User: I want to learn what makes a binder better against a DUF4767 domain-containing protein from Liquorilactobacillus, possibly just one domain of it. The target sequence is MSEDILFNPGQAIASSYDYHSAYVAAQIYHQKSNHELLLVKDKNDKKMYYVFDSASLENHSQLNQKFQLIKRI
The starting binder, a nanobody, is QVQLQESGGGLVQAGGSLRLSCAASAATIRNYIMGWYRQAPGKERAAAAAADQDGVTYAADSVKGRFTISRDNAKNTVYLQMNSLKPEDTAVYYCAAFRISRFFRIYWGQGTQVTVSS

This is the structural model for those sequences.
Amino acid sequence: MSEDILFNPGQAIASSYDYHSAYVAAQIYHQKSNHELLLVKDKNDKKMYYVFDSASLENHSQLNQKFQLIKRI
Amino acid sequence: QVQLQESGGGLVQAGGSLRLSCAASAATIRNYIMGWYRQAPGKERAAAAAADQDGVTYAADSVKGRFTISRDNAKNTVYLQMNSLKPEDTAVYYCAAFRISRFFRIYWGQGTQVTVSS
Repeated sequence: MSEDILFNPGQAIASSYDYHSAYVAAQIYHQKSNHELLLVKDKNDKKMYYVFDSASLENHSQLNQKFQLIKRI
Repeated sequence: QVQLQESGGGLVQAGGSLRLSCAASAATIRNYIMGWYRQAPGKERAAAAAADQDGVTYAADSVKGRFTISRDNAKNTVYLQMNSLKPEDTAVYYCAAFRISRFFRIYWGQGTQVTVSS
């Protein structure tokens, strides 16, 4: 089984093909929640960006297998 | 589907001010993050400022303290007040609307040109 079971993109707070809009979404979400967020790029779909809440991730090592960390917010 | 139309662009001297407007139709802006993006010649479009439905704002470091975004839900319009303009602020400015969701679509306006002369 692929890593999809351990790190489901459906757990993302936001996703977009547009980096800057995903970044803005992460900044706004962080300001409202004060949660640490991870802005990542999909290694397989190089045009897709995701925003995850660091506290709701169970296994950050799976993140590194599927995603490239772009920015911690 | 929200439709967006920018206005208020033009030529202004460095140090000057300009106010952009973005009128929305076909949907209320109350449900959207509204943003201003800009694209300078030869560069990719980048976010300058944004405001969510609750008034939480974002501004890029290059424009912090100079640009202020505001919303008027009654007029279904979002504004960008640009002060202390610099030649490097020269760009086409686009209004955008989106919501935070697992996957979101961005609705774009057609853009308005801002030119800052030295």
Where does it sit?

Reply: Mostly on two neighbouring pieces of the target: the strand Ile13 to Ser16 and the helix that begins near His20 and runs past Lys32. The binder's CDR3 covers the strand and the start of the helix, CDR2 reaches the helix's far end, and Ile33 in CDR1 packs against target Ile28. Framework residues Tyr37 and Ala46 rest on His20. Residues are counted straight along each chain, not by an antibody scheme. The structures and binding effects discussed here all come from computation; none has been measured.

User: Take the starting design as the reference. In the first trial, is the Tyr58→Gly/Phe98→Tyr/Phe103→Trp variant a stronger binder?

Reply: No, it is predicted to be weaker, so the reference stays. In the reference, Tyr58 (CDR2) packs on target Tyr23, Val24 and Gln27, Phe98 (CDR3) on Ser21 and Val24, and Phe103 (CDR3) on Tyr17 and Met48. The model cannot place the three new residues reliably. Glycine has no side chain to replace tyrosine's packing, which may contribute, but the replacements came together and cannot be ranked.

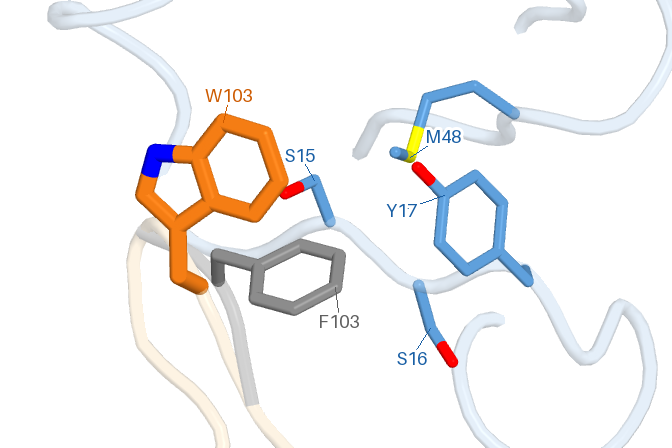
Phe103→Trp laid onto the earlier design's pose, near target Ser15, Ser16, Tyr17 and Met48, with the old side chain gray, the new one orange and the target's residues blue. Here and below, any dashes link polar atoms that lie close in one sampled model; the text goes by what most predictions agree on, which may be fewer bonds.

User: From that same reference, could you give me your best estimate of whether Asp52→Asn/Ser101→Lys/Phe103→Val strengthens, weakens or preserves binding?

Reply: Weakens, by this computed estimate; the reference is unchanged. Asp52 (CDR2) packs on Ile28 and forms a salt bridge with target Lys32. Ser101 (CDR3) pairs backbone to backbone with Ser15, and Phe103 packs on Tyr17 and Met48. None of the new residues gets a trustworthy position. One likely factor is that asparagine, being neutral, cannot form the salt bridge with Lys32.

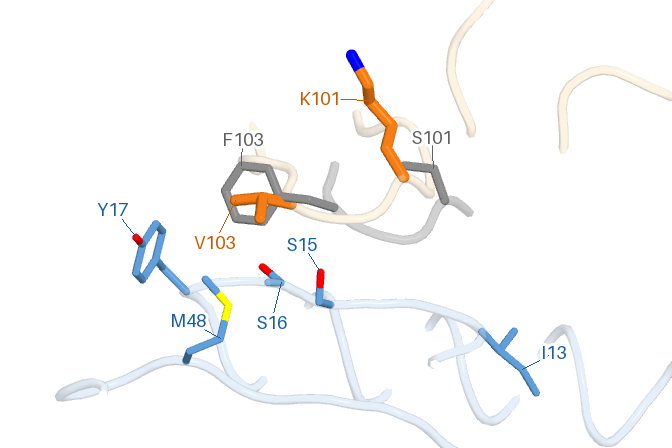
Phe103→Val and Ser101→Lys, with target Ile13, Ser15, Ser16, Tyr17 and Met48.

User: How is the thermodynamic favourability of binding affected by Phe98→Tyr/Phe104→Ser/Ile106→Tyr?

Reply: It is predicted to go down, and the starting design remains the reference. All three positions are in CDR3. Phe104 packs on target Ala14, Ser15, Ser16 and Ser21 and shares a backbone bond with Ser15; Ile106 packs on Asp18 and Ser21; Phe98 packs on Ser21 and Val24. The variant's contacts here are too uncertain to read. Serine is probably too small to fill phenylalanine's place at 104, though the other two changes may also matter.

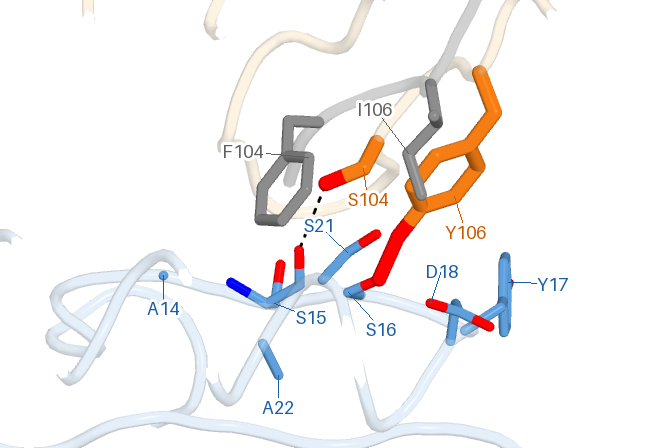
Phe104→Ser and Ile106→Tyr, with target Ala14, Ser15, Ser16, Tyr17, Asp18, Ser21 and Ala22.

User: Still against the starting design, does Val56→Gln/Phe104→Trp do anything to binding at all?

Reply: Yes, it is predicted to weaken it, and by a large margin, so it is not carried forward. Val56 (CDR2) packs on target Gln31 and Lys32, while Phe104 lies among small residues, Ala14, Ser15, Ser16 and Ser21. Neither newcomer is placed with confidence. Tryptophan may simply be too bulky for that spot, but glutamine at 56 could share the blame.

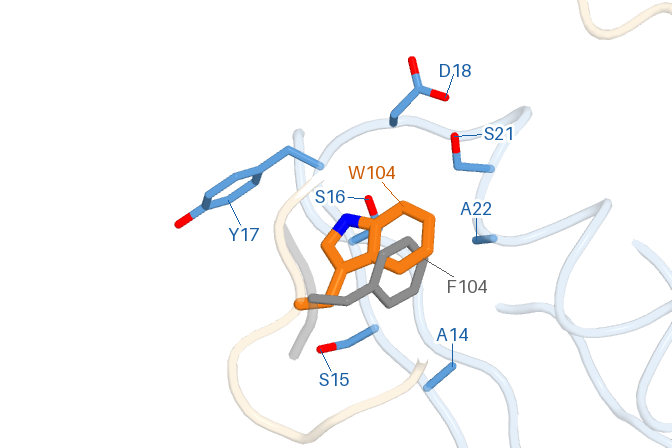
Phe104→Trp laid onto the earlier design's pose, with target Ala14, Ser15, Ser16, Tyr17, Asp18, Ser21 and Ala22.

User: Say we engineered Ile33→Thr/Asp52→Asn/Val56→Ile into the reference. Gain, loss, or no real change in binding?

Reply: Loss, according to the predictions, and the reference holds. Ile33 and Asp52 both pack on target Ile28, Asp52 also pairs with Lys32, and Val56 packs on Gln31 and Lys32. The variant offers no dependable picture of these contacts. Losing the negative charge at 52 plausibly hurts, as may the more polar threonine facing Ile28; the trial does not separate them.

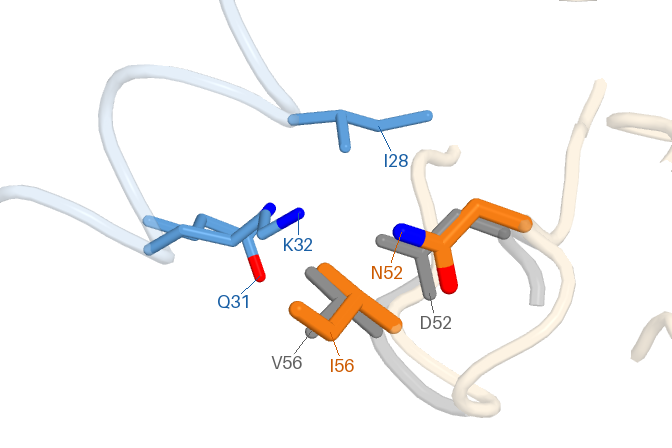
Val56→Ile and Asp52→Asn, with target Ile28, Gln31 and Lys32.

User: Is the Ile33→Gln/Ile106→Lys variant a stronger binder than the reference?

Reply: No, it is predicted to be much weaker, and the reference stays. Ile33 packs on target Ile28, and Ile106 on Asp18 and Ser21. On paper, lysine could attract the oppositely charged Asp18, but no reliable contact is modelled for either replacement. Polar glutamine is likely a poor partner for greasy Ile28; how much each change costs is unknown.

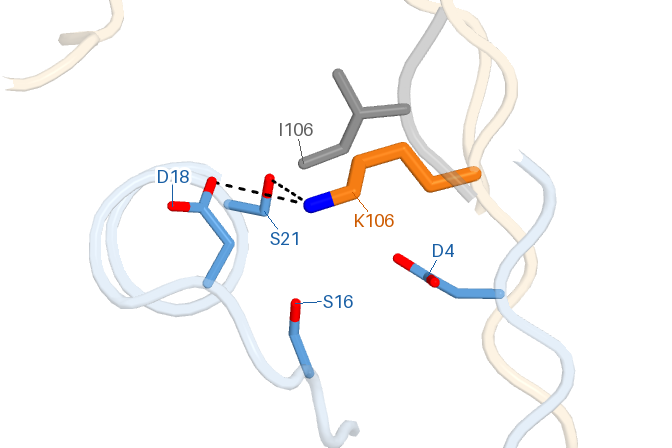
Ile106→Lys, with target Asp4, Ser16, Asp18 and Ser21.

User: Could you estimate whether Val56→Thr/Phe103→Ile strengthens, weakens or preserves binding?

Reply: Weakens, by this prediction, so the starting design is still the reference. Val56 packs on target Gln31 and Lys32, and Phe103 on Tyr17 and Met48. Both new side chains are left without a firm placement. Threonine is about valine's size but more polar, which may suit this packing less well. The isoleucine at 103 is an equally possible cause.

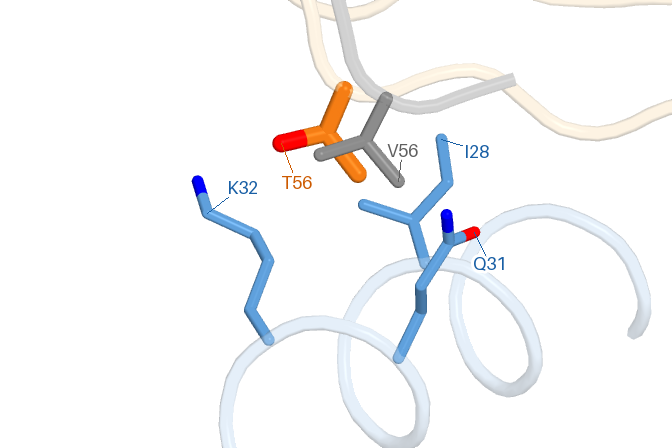
Val56→Thr, with target Ile28, Gln31 and Lys32.

User: How does Phe103→Asp, on its own, affect the favourability of binding?

Reply: It is predicted to go up, and this variant becomes the new reference. Phe103's packing on target Tyr17 and Met48 disappears. Instead, the backbone of residue 103 makes two hydrogen bonds to Ser15, one of them backbone to backbone. Arg102 gives up its own pair of such bonds to Ser15 and packs on Ala12. As a single change, the gain belongs to this replacement. Perhaps a charged side chain, unlike phenylalanine, loses little by having no greasy partner here.

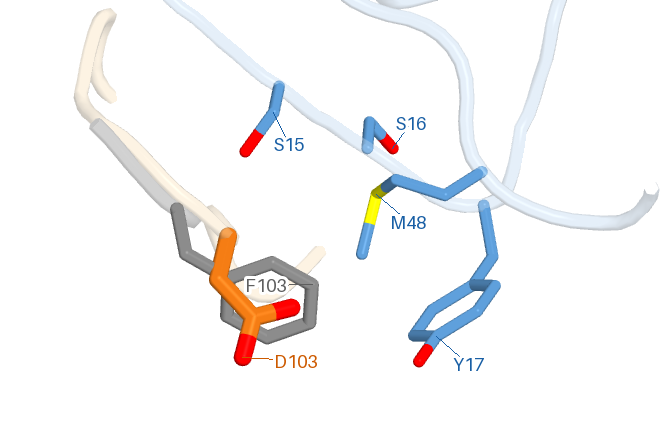
Phe103→Asp, with target Ser15, Ser16, Tyr17 and Met48.

User: With Asp103 now in the reference, does Ser101→Asn/Asp103→Leu do anything to binding?

Reply: Yes, it is predicted to weaken it greatly, and the Asp103 design stays. The backbone bonds that Ser101 and Asp103 make to target Ser15 vanish. Asn101 only grazes Ile13, Ala14 and Ser15, Leu103 has a loose touch on Ser15, and Arg102 loses Ala12. The missing hydrogen bonds probably explain much of the drop, without showing which replacement caused it.

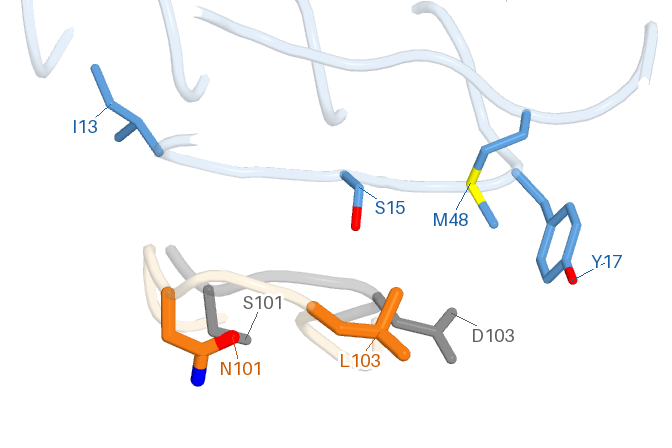
Ser101→Asn and Asp103→Leu, with target Ile13, Ser15, Tyr17 and Met48.

User: Suppose Asp52→Leu/Tyr58→Phe goes into that reference. Gain, loss, or no real change?

Reply: A large loss is predicted, and the reference is kept. Asp52 packs on target Ile28 and pairs with Lys32; Tyr58 packs on Tyr23, Val24 and Gln27. The prediction does not settle where the new residues go. Leucine can offer grease but no charge for Lys32, a likely cost, while the loss of tyrosine's hydroxyl may or may not add to it.

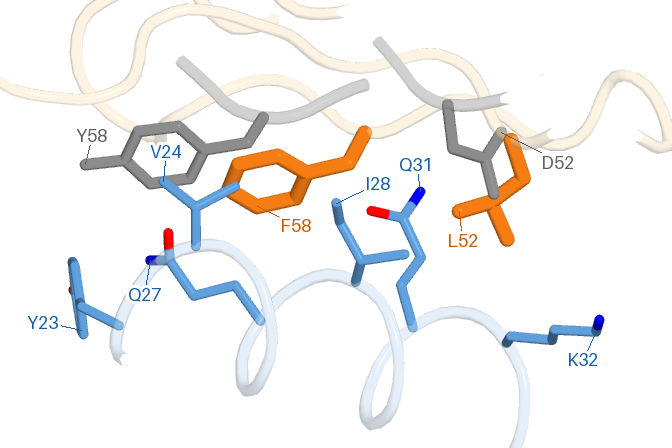
Tyr58→Phe and Asp52→Leu, with target Tyr23, Val24, Gln27, Ile28, Gln31 and Lys32.

User: Is the Asp54→Tyr/Ser101→Ala variant a stronger binder than the Asp103 reference?

Reply: No, it is predicted to be equivalent, so the reference does not change. Asp54 (CDR2) gives up its salt bridge with target Lys32, and Tyr54 merely brushes that lysine. Ala101 keeps the backbone bond to Ser15, and Val56 adds packing on Ile28. Asp52 still pairs with Lys32, which may cushion the loss.

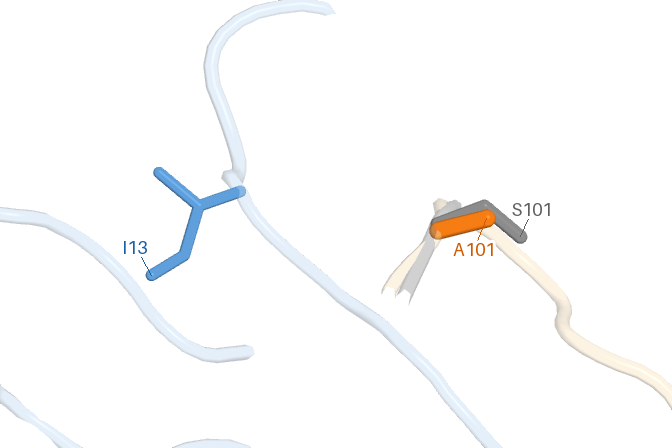
Ser101→Ala, with target Ile13.

User: What is your best estimate for Asp52→Met/Phe98→His: stronger, weaker or preserved binding?

Reply: Much weaker, by this estimate, and the reference remains. Asp52 supplies the salt bridge to target Lys32 and packing on Ile28, while Phe98 packs on Ser21 and Val24. No clear contacts emerge for methionine or histidine. Methionine is uncharged and histidine more polar than phenylalanine, so either could plausibly hurt.

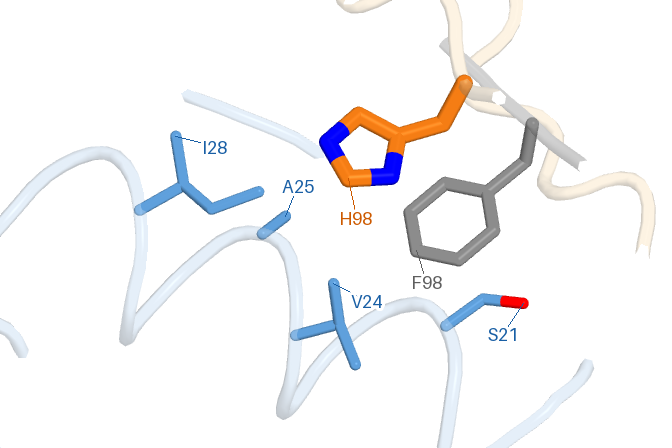
Phe98→His, with target Ser21, Val24, Ala25 and Ile28.

User: And how is binding favourability affected by Ile33→Val/Ser101→Gly/Phe104→Met?

Reply: It is predicted to go up, and this triple variant becomes the reference. Val33 still packs on target Ile28, and Gly101 keeps the backbone bond to Ser15. Met104 also keeps its backbone bond there and its packing on Ser16, Ser21 and Ala25, but no longer packs on Ala14 or Ser15. Ile100 gains Ile28, while Tyr37 loses its packing on Ser21. Slimmer, flexible methionine may fit among these small residues better than phenylalanine, though the gain belongs to the set.

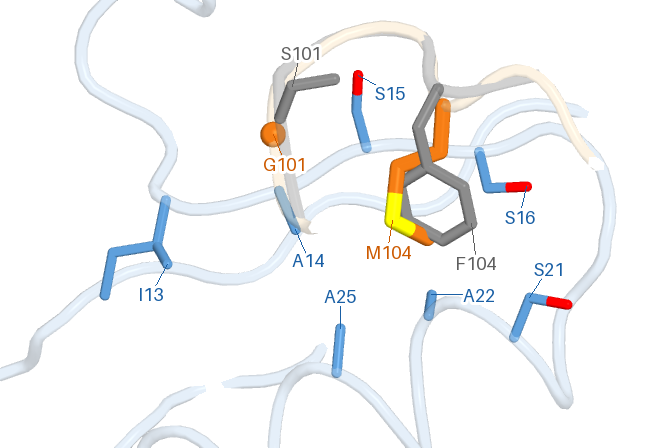
Phe104→Met and Ser101→Gly, with target Ile13, Ala14, Ser15, Ser16, Ser21, Ala22 and Ala25.

User: Starting from that triple variant, does Phe98→Ile/Arg102→Ile do anything to binding?

Reply: Yes, it is predicted to weaken it greatly, so neither isoleucine is retained. Ile98 still packs on target Val24. Residue 102 trades Gly10 and Ala12 for Ala12 and Ala14. Met104 gains Ala22, but Val33 loses Ile28. These modest shifts do not explain so large a drop.

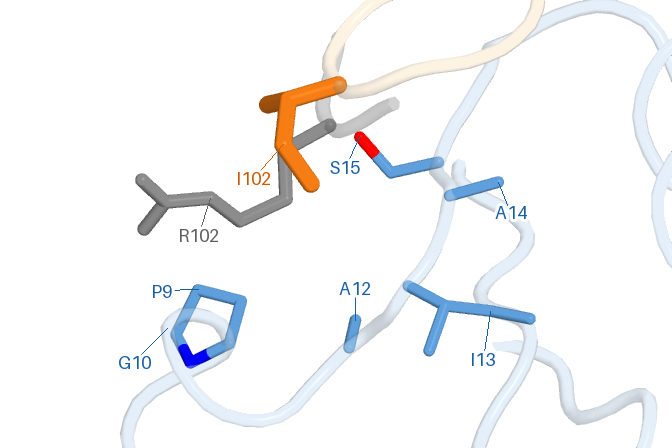
Arg102→Ile, with target Pro9, Gly10, Ala12, Ile13, Ala14 and Ser15.

User: Say we engineered Thr57→Ser/Arg102→Pro into the same reference. Gain, loss, or no real change?

Reply: Gain, by prediction, and the pair is carried forward. Ser57 (CDR2) preserves the bond from its backbone to target Gln31. Pro102 swaps arginine's packing on Gly10 and Ala12 for light touches along Pro9 to Ser15. The contacts alone do not account for the improvement; proline's stiffness might help hold the loop, but that is tentative.

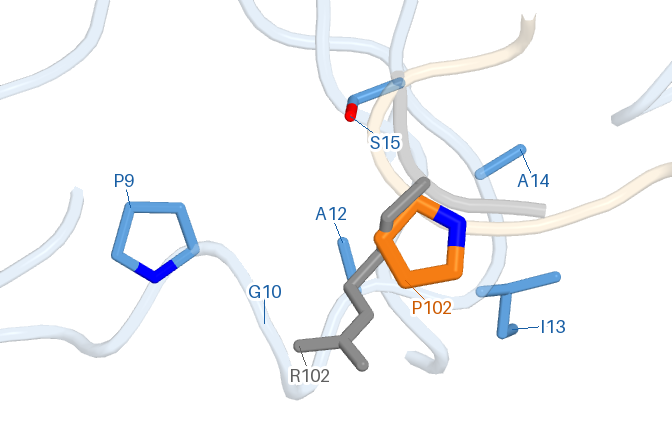
Arg102→Pro, with target Pro9, Gly10, Ala12, Ile13, Ala14 and Ser15.

User: Is the Ser57→Tyr/Phe98→His variant a stronger binder than this newest reference?

Reply: No, it is predicted to be far weaker, and the reference stands. Tyr57 loses the backbone bond to target Gln31 and only skims Ile28 and Gln31. His98 still packs on Val24. Elsewhere, Val33 loses Ile28, Tyr37 its hydrogen bond to Ser21, and Ala46 its packing on His20. New contacts from Ala50 to Val24 and Tyr58 to Tyr23 do not compensate. Tyrosine's bulk at 57 may disturb the fit, but histidine could contribute too.

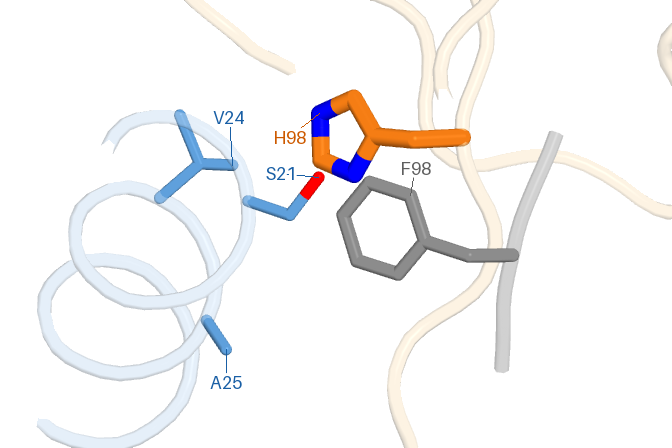
Phe98→His, with target Ser21, Val24 and Ala25.

User: Which design is best overall, then?

Reply: The one carrying Ile33→Val, Thr57→Ser, Ser101→Gly, Arg102→Pro, Phe103→Asp and Phe104→Met, predicted to bind far better than the start. Its sequence is QVQLQESGGGLVQAGGSLRLSCAASAATIRNYVMGWYRQAPGKERAAAAAADQDGVSYAADSVKGRFTISRDNAKNTVYLQMNSLKPEDTAVYYCAAFRIGPDMRIYWGQGTQVTVSS

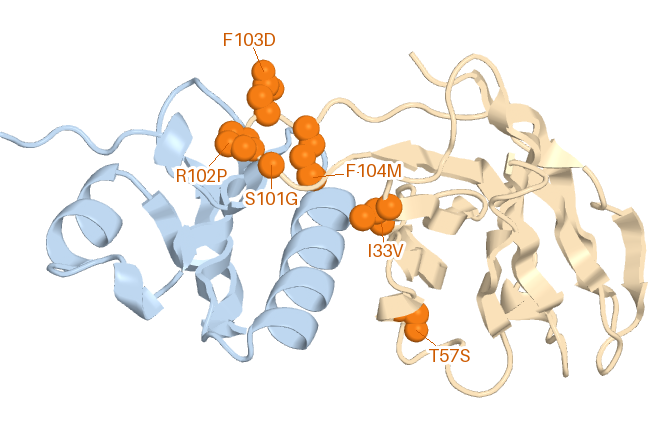
The whole complex, with the target pale blue, the binder pale orange and the side chains that differ from the start shown as orange spheres.

User: What does this target want from a binder?

Reply: The predictions favor a CDR3 that pairs its backbone with the target strand, chiefly at Ser15. Position 101 appears to want a small residue: glycine and alanine keep that pairing, while lysine and asparagine appear only in weaker variants. Aspartate at 103 has the clearest support, since it was tested alone; the greasy alternatives there all sit in weaker combinations. At 104, favor medium-sized methionine over serine or tryptophan, and at 102 proline over isoleucine, with the caution that these came in groups.

Along the helix, keep greasy side chains facing Ile28 and Val24: valine or isoleucine at 33, and phenylalanine at 98, where tyrosine, histidine and isoleucine all accompany losses. Keep Tyr58, Val56 and Ile106 as well, since every variant changing them is predicted weaker, though never in isolation. Keep a negative charge at 52 for Lys32; Asp54 looks more dispensable. At 57, choose small serine or threonine and avoid tyrosine's bulk. Above all, avoid trading away the Ser15 backbone bonds or the charge facing Lys32 for extra grease.